How does an antibody grip a surface where oily side chains lie among acidic ones? This largely helical site on a bacterial quinol monooxygenase offers phenylalanine, leucine and methionine to bury, but covering them also strips water from nearby glutamates and aspartates, which then need other polar partners.

The target sequence is: MAEGHLHTLVTLRAQPDRVEELRETLLGLFEATRAEPGSVSYHLWQNREDPTEFTFVEAWRDEDALAAHFETDHIQEALTRMPDLLAADMELRQYDFLA

The starting antibody Fv is: VH: EVKLEESGGGLVQPGGSMKLSCAASGFRNNLLTMDWVRQSPEKGLEWVAEISIFLPSGAIHYAESVKGRFTVSRDDSKSSVYLQMNSLRAEDTGIYYCSGWPNRYWGQGTLVTVSA VL: QVVLTQSPGIMSASPGEKVTITCSASSSVSKMYWFQQKPGTSPKLWIYSTSKLISGVPARFRGSGSGTSYSLTISRMEAEDAATYYCQQRSSYPRTFGGGTKLEIK

This is the structural model for those sequences.
């Protein structure tokens, strides 16, 4: 990832009986998200020891690109479903690239 | 679970000011925006303002009818959003709701009456 | 600004009747949202993203449409469905609501 990009982790925790549904919902975001002009990279990881936990590993051109991402129809549609799927608050953390 | 509670409504004269509060419990990183929506018999539901909550930018948008008169602010330490209303007019009368995007959570509403 | 026009403004239906409420937009929007409100209560999101039901909404409700023409349909009216229904677009600022449709039970 190049210096100057905004790097973020977004962690989501599924309700125990909604893991598969959350996974499908999150995977469904990839084509549209990767087509966004401001998306540099977009990956999803699932915790091996706790399958209810998913983490997006993301890079964005800048802060405006991240804001635009959250205003897209595909993200807003997914977020409407989150209260039914999540067990905890979503967590967003921003990082500087070091190495 | 997110719960929203508005407060601060009441009777005010035209040209007056009033500040509404929206306190959220459980509201931290689950909601993208908080919207102020008002309701009157004449106009039904009317979107008033929106503030970005989840993203650091804190972007704010207003309906044209309130631009320049209303100001939205937030206090993250209190999990609260505010609506400062100035230069109030009779047509601002209504029930004011705070609503968390994606419009799944609504408070109970607080009545604002602008009357001489 | 996108103006949403709901039709009809008020209607009555007998139990078991099919109900259709329409929402017409002054310019194209990508999705429509529907809220149900009963007297003395806050609005509730009922249908999101045009056609998807919020959890707990009865399956007799259906949302459909695209572009400038959207609808909410109840396949068989029940007494508990009596309420005011609002459409909302969020495709552009300002966010706008329709004027509402008051649905009454006969």
């Amino acid at each position: 990832m190049a210096e100057g990009h905004l790097h973020t982790l977004v962690t989501l925790r599924a309700q125990p009986d909604r893991v598969e549904e959350l996974r499908e919902t999150l995977l469904g975001l990839f084509e549209a998200t990767r087509a966004e002009p401001g998306s540099v990279s977009y990956h999803l990881w699932q915790n091996r020891e706790d399958p209810t936990e998913f983490t997006f590993v993301e890079a964005w051109r800048d802060e405006d690109a991240l804001a635009a991402h959250f205003e897209t129809d595909h993200i807003q549609e997914a977020l409407t479903r989150m209260p039914d799927l999540l067990a905890a608050d979503m967590e967003l953390r921003q990082y500087d690239f070091l190495a | 679970e997110v719960k929203l509670e508005e407060s601060g409504g009441g009777l005010v004269q035209p040209g007056g000011s009033m500040k509404l509060s929206c306190a959220a419990s459980g509201f931290r990183n689950n909601l993208l925006t908080m919207d102020w929506v008002r309701q009157s018999p004449e106009k039904g539901l009317e979107w008033v303002a929106e503030i970005s909550i989840f993203l650091p930018s804190g972007a704010i948008h207003y309906a044209e009818s309130v631009k320049g008169r209303f100001t939205v602010s937030r206090d993250d330490s209190k999990s609260s959003v505010y609506l400062q209303m100035n230069s109030l007019r009779a047509e601002d009368t209504g029930i004011y709701y705070c609503s968390g995007w994606p419009n799944r959570y609504w408070g109970q509403g607080t009545l604002v009456t602008v009357s001489a | 600004q996108v103006v949403l026009t709901q039709s009809p403004g008020i209607m009555s239906a007998s139990p078991g009747e099919k109900v259709t409420i329409t929402c017409s937009a002054s310019s194209s929007v990508s999705k429509m949202y529907w809220f149900q409100q009963k007297p003395g209560t806050s609005p509730k999101l009922w249908i999101y993203s045009t056609s998807k039901l919020i959890s707990g909404v009865p399956a007799r409700f259906r949302g459909s449409g695209s572009g400038t023409s959207y609808s909410l349909t109840i396949s068989r009216m029940e007494a508990e469905d009596a309420a005011t229904y609002y459409c909302q677009q969020r495709s552009s600022y300002p966010r706008t609501f329709g004027g509402g449709t008051k649905l009454e039970i006969k």

All structures and outcomes here come from computation, so they are plausible predictions that no measurement has checked. Numbering runs sequentially along each chain. Antibody residues are marked heavy-chain or light-chain, and all others belong to the target. Each step is compared with the parent, the best design so far, and only an improvement is carried forward.

Does mutating light-chain serine 49 to lysine improve recognition of the target? No, predicted recognition worsens. The serine sits against Glu77 and hydrogen-bonds to it. Lysine looks like a natural partner for an acid and may simply be too long, but the variant has no reliable modelled pose, so the cause is uncertain.

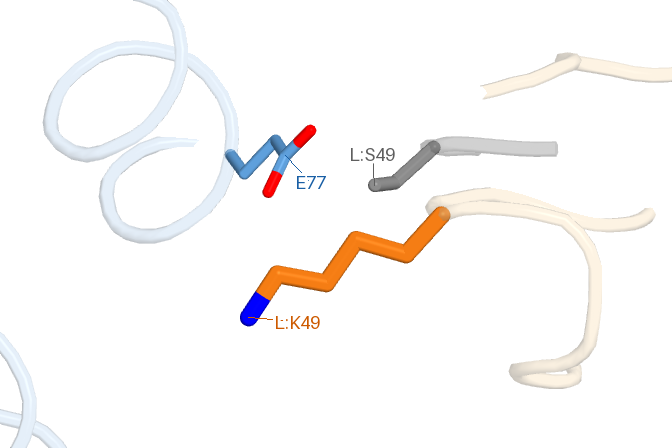
Light-chain serine 49 to lysine beside Glu77, with the old side chain gray, the new one orange and the target blue. Only one of the repeated predictions is pictured each time, with dashes for its possible hydrogen bonds; the text goes by what most predictions agree on, which may be fewer bonds.

How should light-chain lysine 52 to arginine rank against the parent? About level in predicted binding. Both side chains form a salt bridge with Glu77. Arginine adds packing there but also approaches the positive Arg81, so gain and repulsion may cancel.

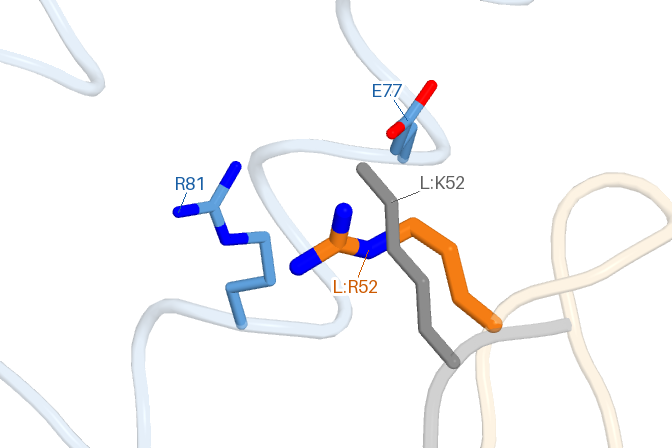
Light-chain lysine 52 to arginine, with Glu77 and Arg81.

Should the pairing of heavy-chain phenylalanine 54 to tyrosine and light-chain lysine 52 to asparagine be avoided? No, it boosts predicted binding, and both mutations enter the parent. The ring keeps Phe70, trades Met90 and Leu92 for Leu66 and Ala67, and the residue gains a backbone hydrogen bond with Gln94. The asparagine hydrogen-bonds to Glu77 in place of the salt bridge, and light-chain Lys31 loses its own bridge to that acid. With so much shifting together, neither mutation can claim the credit.

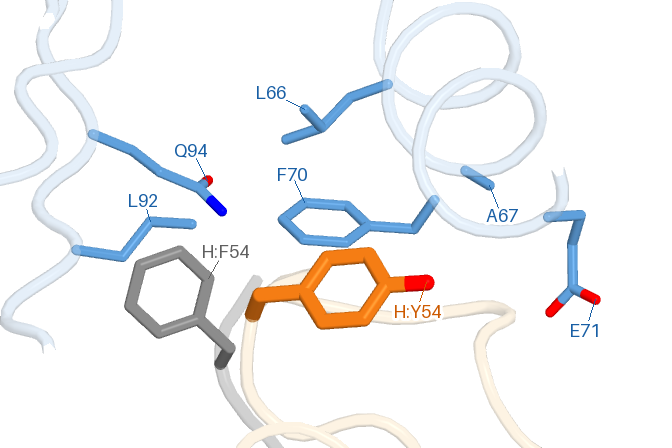
Heavy-chain phenylalanine 54 to tyrosine, the old binder overlaid on the new pose, with Leu66, Ala67, Phe70, Leu92 and Gln94.

Does heavy-chain arginine 104 to tyrosine make a better binder? No, it is predicted to make a far worse one. Arginine hydrogen-bonds to the Thr80 backbone, rests on Pro83 and forms a salt bridge with Asp84. Tyrosine keeps only Pro83, and light-chain Asn52 also lets go of Glu77. The lost polar links probably explain the fall.

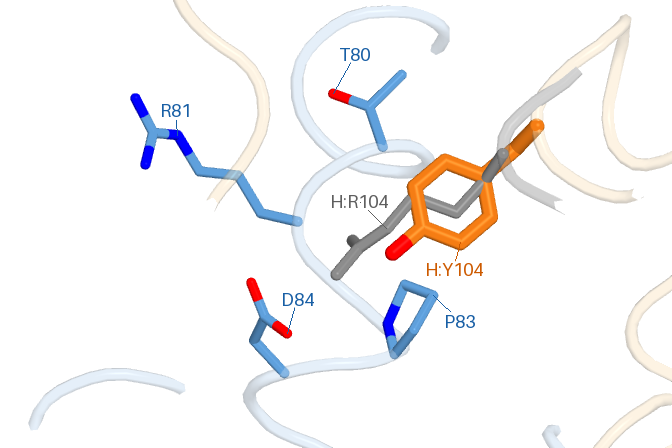
Heavy-chain arginine 104 to tyrosine, with Thr80, Pro83 and Asp84.

Are heavy-chain asparagine 29 to glutamate and heavy-chain serine 57 to methionine together a help, a hindrance or neither? A hindrance to predicted binding. The asparagine grazes Asp89, Met90 and Glu91, and the glutamate only Met90, while serine and methionine both just brush Glu63. Adding an acid near acids may be unfavorable, but such faint contacts do not settle the cause.

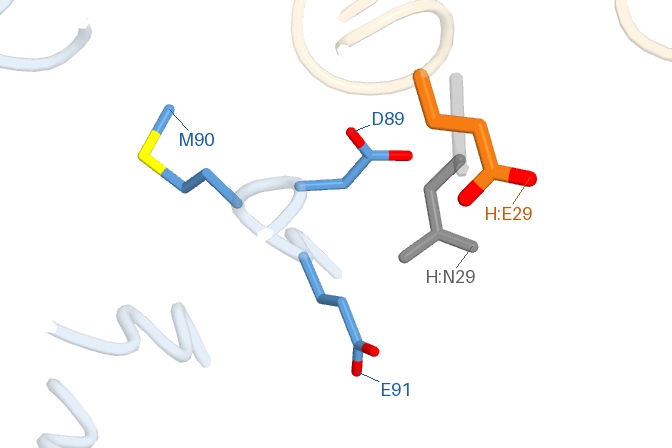
Heavy-chain asparagine 29 to glutamate, with Asp89, Met90 and Glu91.

Which way does binding move with light-chain arginine 95 to glycine? Sharply downward, in the prediction. Arginine forms a salt bridge with Glu71, whereas glycine makes no lasting contact. Heavy-chain Trp101 also loses its hydrogen bond to the Leu79 backbone, suggesting that the damage spreads beyond one charge pair.

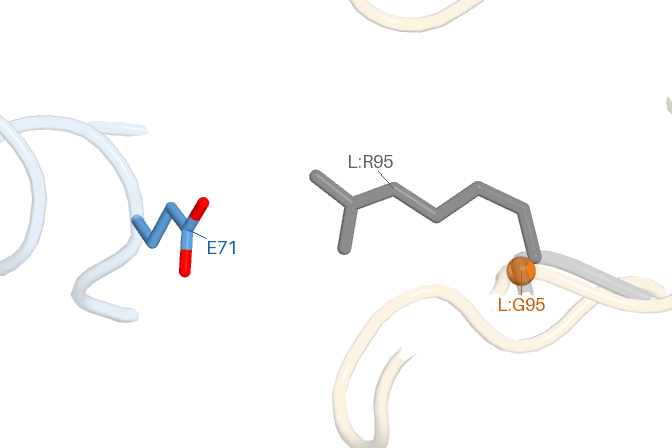
Light-chain arginine 95 to glycine, with Glu71.

Does light-chain lysine 31 to glutamine confer better recognition? Yes, modelled recognition improves, and the glutamine is kept. Both residues lie against Asp73, so the contacts alone do not explain the gain. The lysine has no salt bridge in this parent, and a neutral amide may be cheaper to shield from water.

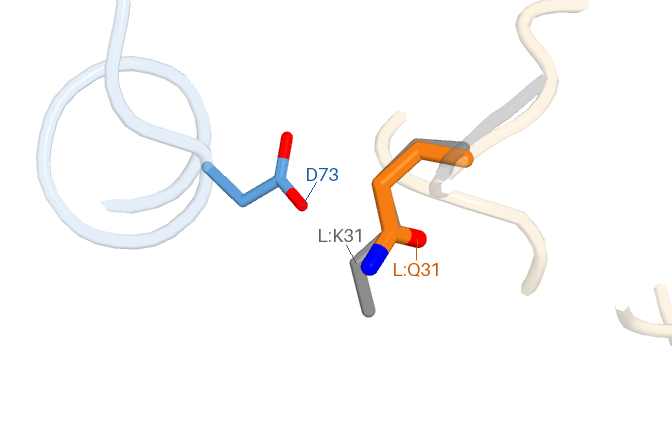
Light-chain lysine 31 to glutamine, with Asp73.

Where does light-chain tyrosine 33 to proline rank? Below the parent in computed binding. Tyrosine only skims Gln76, and proline has no stable contact. Light-chain Gln31 gains a hydrogen bond to Asp73, but heavy-chain Phe27 leaves Asp89. Proline restricts the backbone and removes a large ring, so the harm may be to the antibody's own shape.

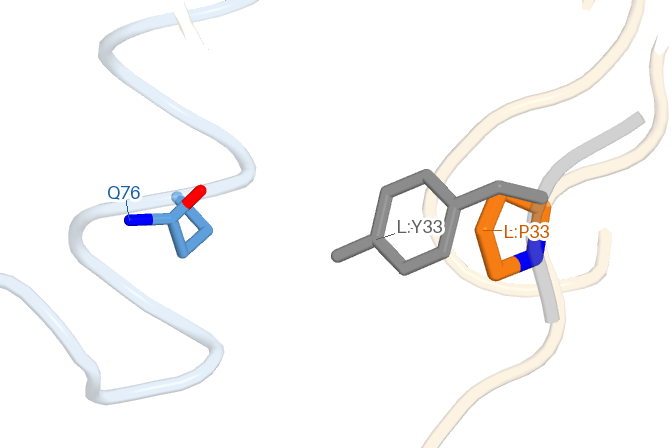
Light-chain tyrosine 33 to proline, with Gln76.

Should light-chain tyrosine 93 to threonine be avoided? Not necessarily; it is predicted to be neutral. The tyrosine's hydrogen bond to Glu71 disappears and threonine supplies no steady replacement. That bond seems dispensable, perhaps because light-chain Arg95 already partners the same acid.

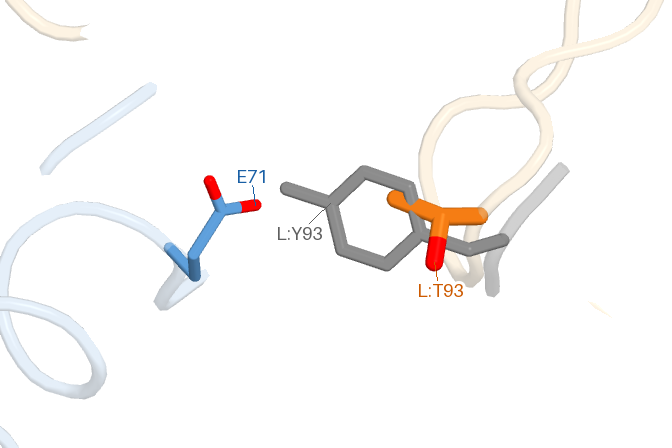
Light-chain tyrosine 93 to threonine, with Glu71.

Does light-chain serine 55 to arginine make this a better binder? No, predicted binding is much the same. Serine hardly reaches Asp84, while arginine presses against it and forms a salt bridge. However, the new charge lies near the target's Arg18, and heavy-chain Arg104 slips off Pro83, which may offset the benefit.

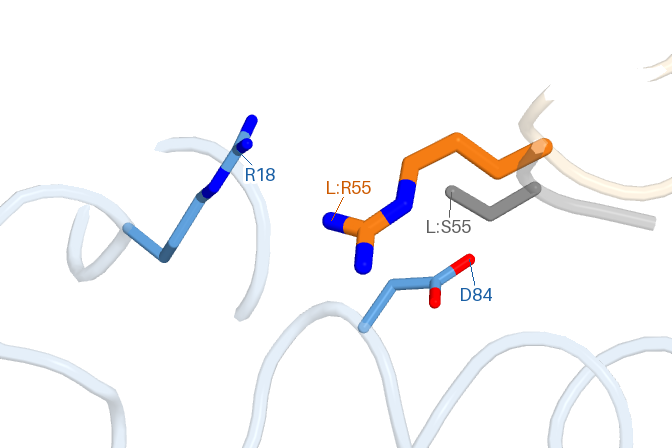
Light-chain serine 55 to arginine, with Arg18 and Asp84.

What is the verdict on heavy-chain leucine 55 to phenylalanine with light-chain glutamine 31 to serine? A hindrance to modelled binding. Leucine contacts Glu63 and Leu66, and phenylalanine shifts to Leu66 and Ala67. The short serine gives up most of glutamine's contact with Asp73. Either mutation, or both, could be responsible.

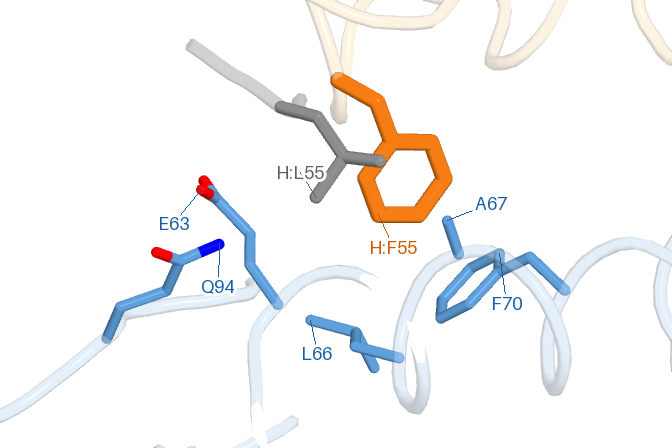
Heavy-chain leucine 55 to phenylalanine, with Glu63, Leu66 and Ala67.

In which direction do light-chain asparagine 52 to arginine and light-chain arginine 90 to leucine take binding? Downward: predicted binding deteriorates. The first exchanges a hydrogen bond to Glu77 for packing and a salt bridge, again close to Arg81. The second turns a glancing contact with Gln76 into glancing contacts with Glu71 and Gln76. Removing a positive charge near this acidic face may matter, but the two effects cannot be separated.

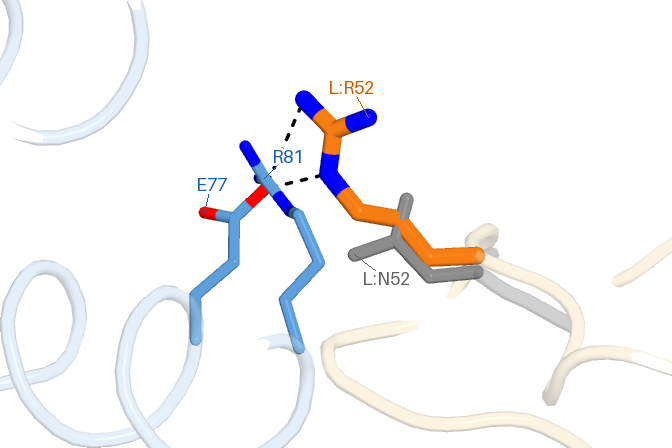
Light-chain asparagine 52 to arginine, with Glu77 and Arg81.

Does light-chain asparagine 52 to serine improve recognition? No; computed recognition is essentially unaffected. The hydrogen bond to Glu77 dwindles to a faint touch at no evident cost, which suggests that this parent depends little on it.

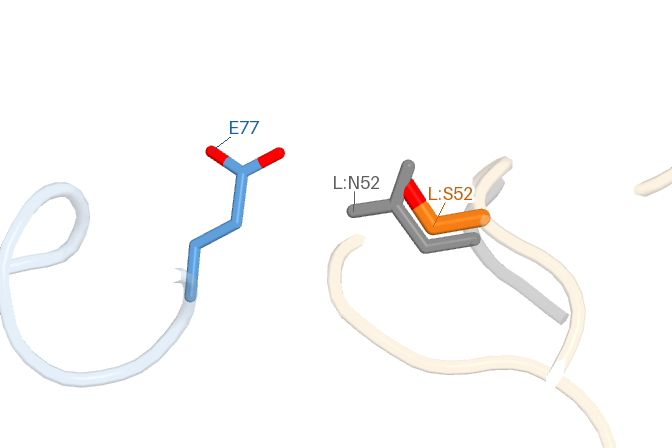
Light-chain asparagine 52 to serine, with Glu77.

How does heavy-chain arginine 104 to phenylalanine rank against the parent? Far below it in predicted binding. The ring leans on Thr80, but arginine's backbone hydrogen bond there, its Pro83 contact and its Asp84 salt bridge all vanish. New contacts from other heavy-chain residues do not make up the loss, plausibly because phenylalanine offers Asp84 no polar partner.

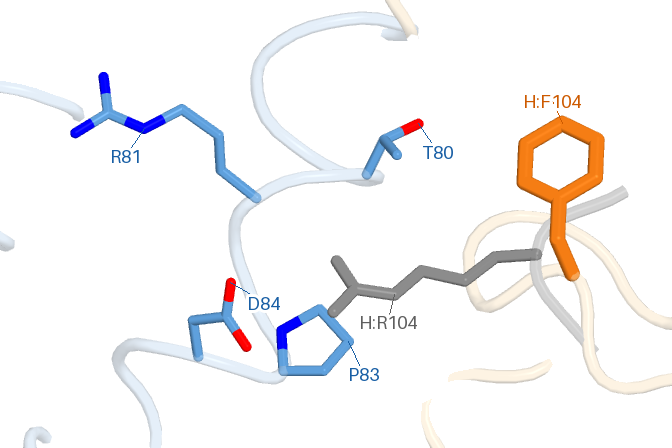
Heavy-chain arginine 104 to phenylalanine, with Thr80, Pro83 and Asp84.

Should heavy-chain proline 102 to leucine be avoided? No, it boosts expected binding and joins the parent. Proline only brushes Gln76 and Thr80, whereas leucine settles against Gln76 and Leu79. Its longer nonpolar side chain probably fills space along the helix that the compact ring leaves open.

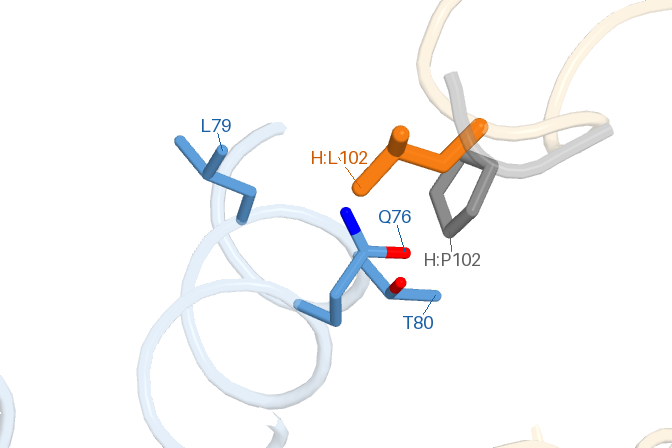
Heavy-chain proline 102 to leucine, with Gln76, Leu79 and Thr80.

Does heavy-chain arginine 104 to tyrosine make a better binder of this parent? No, it is predicted to be about the same, so arginine stays. Tyrosine again keeps Pro83 and loses the Thr80 backbone bond, but this time its hydroxyl hydrogen-bonds to Asp84 in place of the salt bridge. That link may explain why a previously costly mutation is tolerated alongside heavy-chain Leu102, although packing shifts elsewhere too.

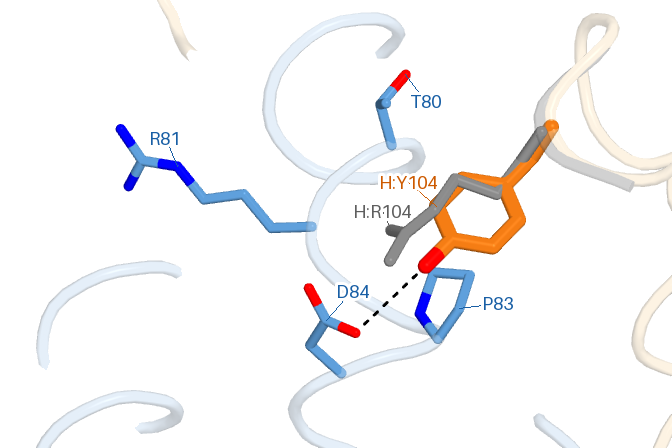
Heavy-chain arginine 104 to tyrosine, with Thr80, Arg81, Pro83 and Asp84.

Do heavy-chain tyrosine 54 to glycine and light-chain tyrosine 48 to asparagine help, hinder or do neither? They greatly hinder predicted binding. Glycine abandons Phe70 and scarcely reaches Gln94. The asparagine, at a framework position, keeps Thr80 and hydrogen-bonds to it but loses Glu77. Light-chain Tyr93 and light-chain Arg95 also release Glu71. Removing both rings seems to unsettle the wider interface, though the share of each is unknown.

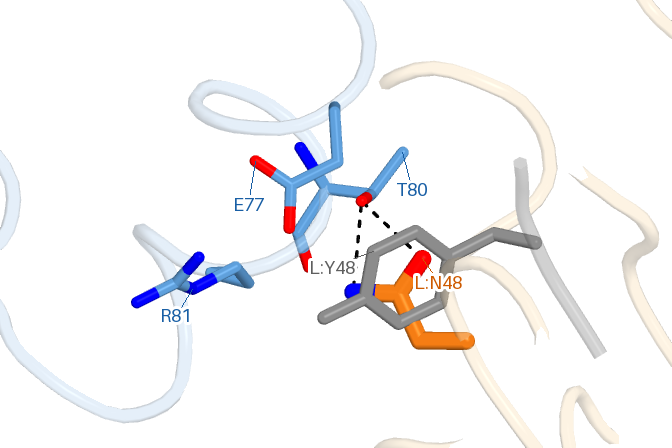
Light-chain tyrosine 48 to asparagine, with Glu77, Thr80 and Arg81.

The best design overall carries heavy-chain phenylalanine 54 to tyrosine, heavy-chain proline 102 to leucine, light-chain lysine 31 to glutamine and light-chain lysine 52 to asparagine. It is predicted to bind far better than the starting antibody, and its interface is modelled with confidence.

Its sequence is: VH: EVKLEESGGGLVQPGGSMKLSCAASGFRNNLLTMDWVRQSPEKGLEWVAEISIYLPSGAIHYAESVKGRFTVSRDDSKSSVYLQMNSLRAEDTGIYYCSGWLNRYWGQGTLVTVSA VL: QVVLTQSPGIMSASPGEKVTITCSASSSVSQMYWFQQKPGTSPKLWIYSTSNLISGVPARFRGSGSGTSYSLTISRMEAEDAATYYCQQRSSYPRTFGGGTKLEIK

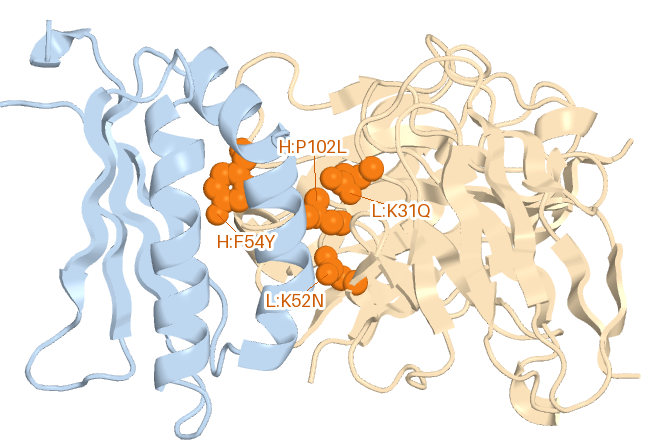
The final complex, with the target pale blue, the antibody pale orange and the side chains that differ from the start as orange spheres.

What does this target want from a binder? The predictions favor substantial nonpolar or aromatic side chains over its oily patches: heavy-chain Tyr54 on Phe70, heavy-chain Leu102 on Leu79 and nearby Gln76, heavy-chain Trp101 across Met82, Pro83 and Met90, and heavy-chain Leu31 on Met90 and Leu92. The last two are supported by their contacts alone, since neither is mutated.

They also favor partners for two particular acids. Glu71 takes light-chain Arg95, and Asp84 takes heavy-chain Arg104, where tyrosine serves only in the setting in which it reaches the acid. Around Asp73 and Glu77, neutral polar residues suffice: glutamine is preferred to lysine at light-chain position 31, asparagine or serine suits light-chain position 52, and light-chain Tyr48 and light-chain Ser49 lie against Glu77.

The predictions argue against lysine at light-chain position 49, proline at light-chain position 33, glycine at light-chain position 95, phenylalanine at heavy-chain position 104, and removing the rings of heavy-chain Tyr54 and light-chain Tyr48 together. Nor do they reward positive charge merely because the site is acidic, as arginines placed near the target's Arg18 or Arg81 form salt bridges without any predicted gain.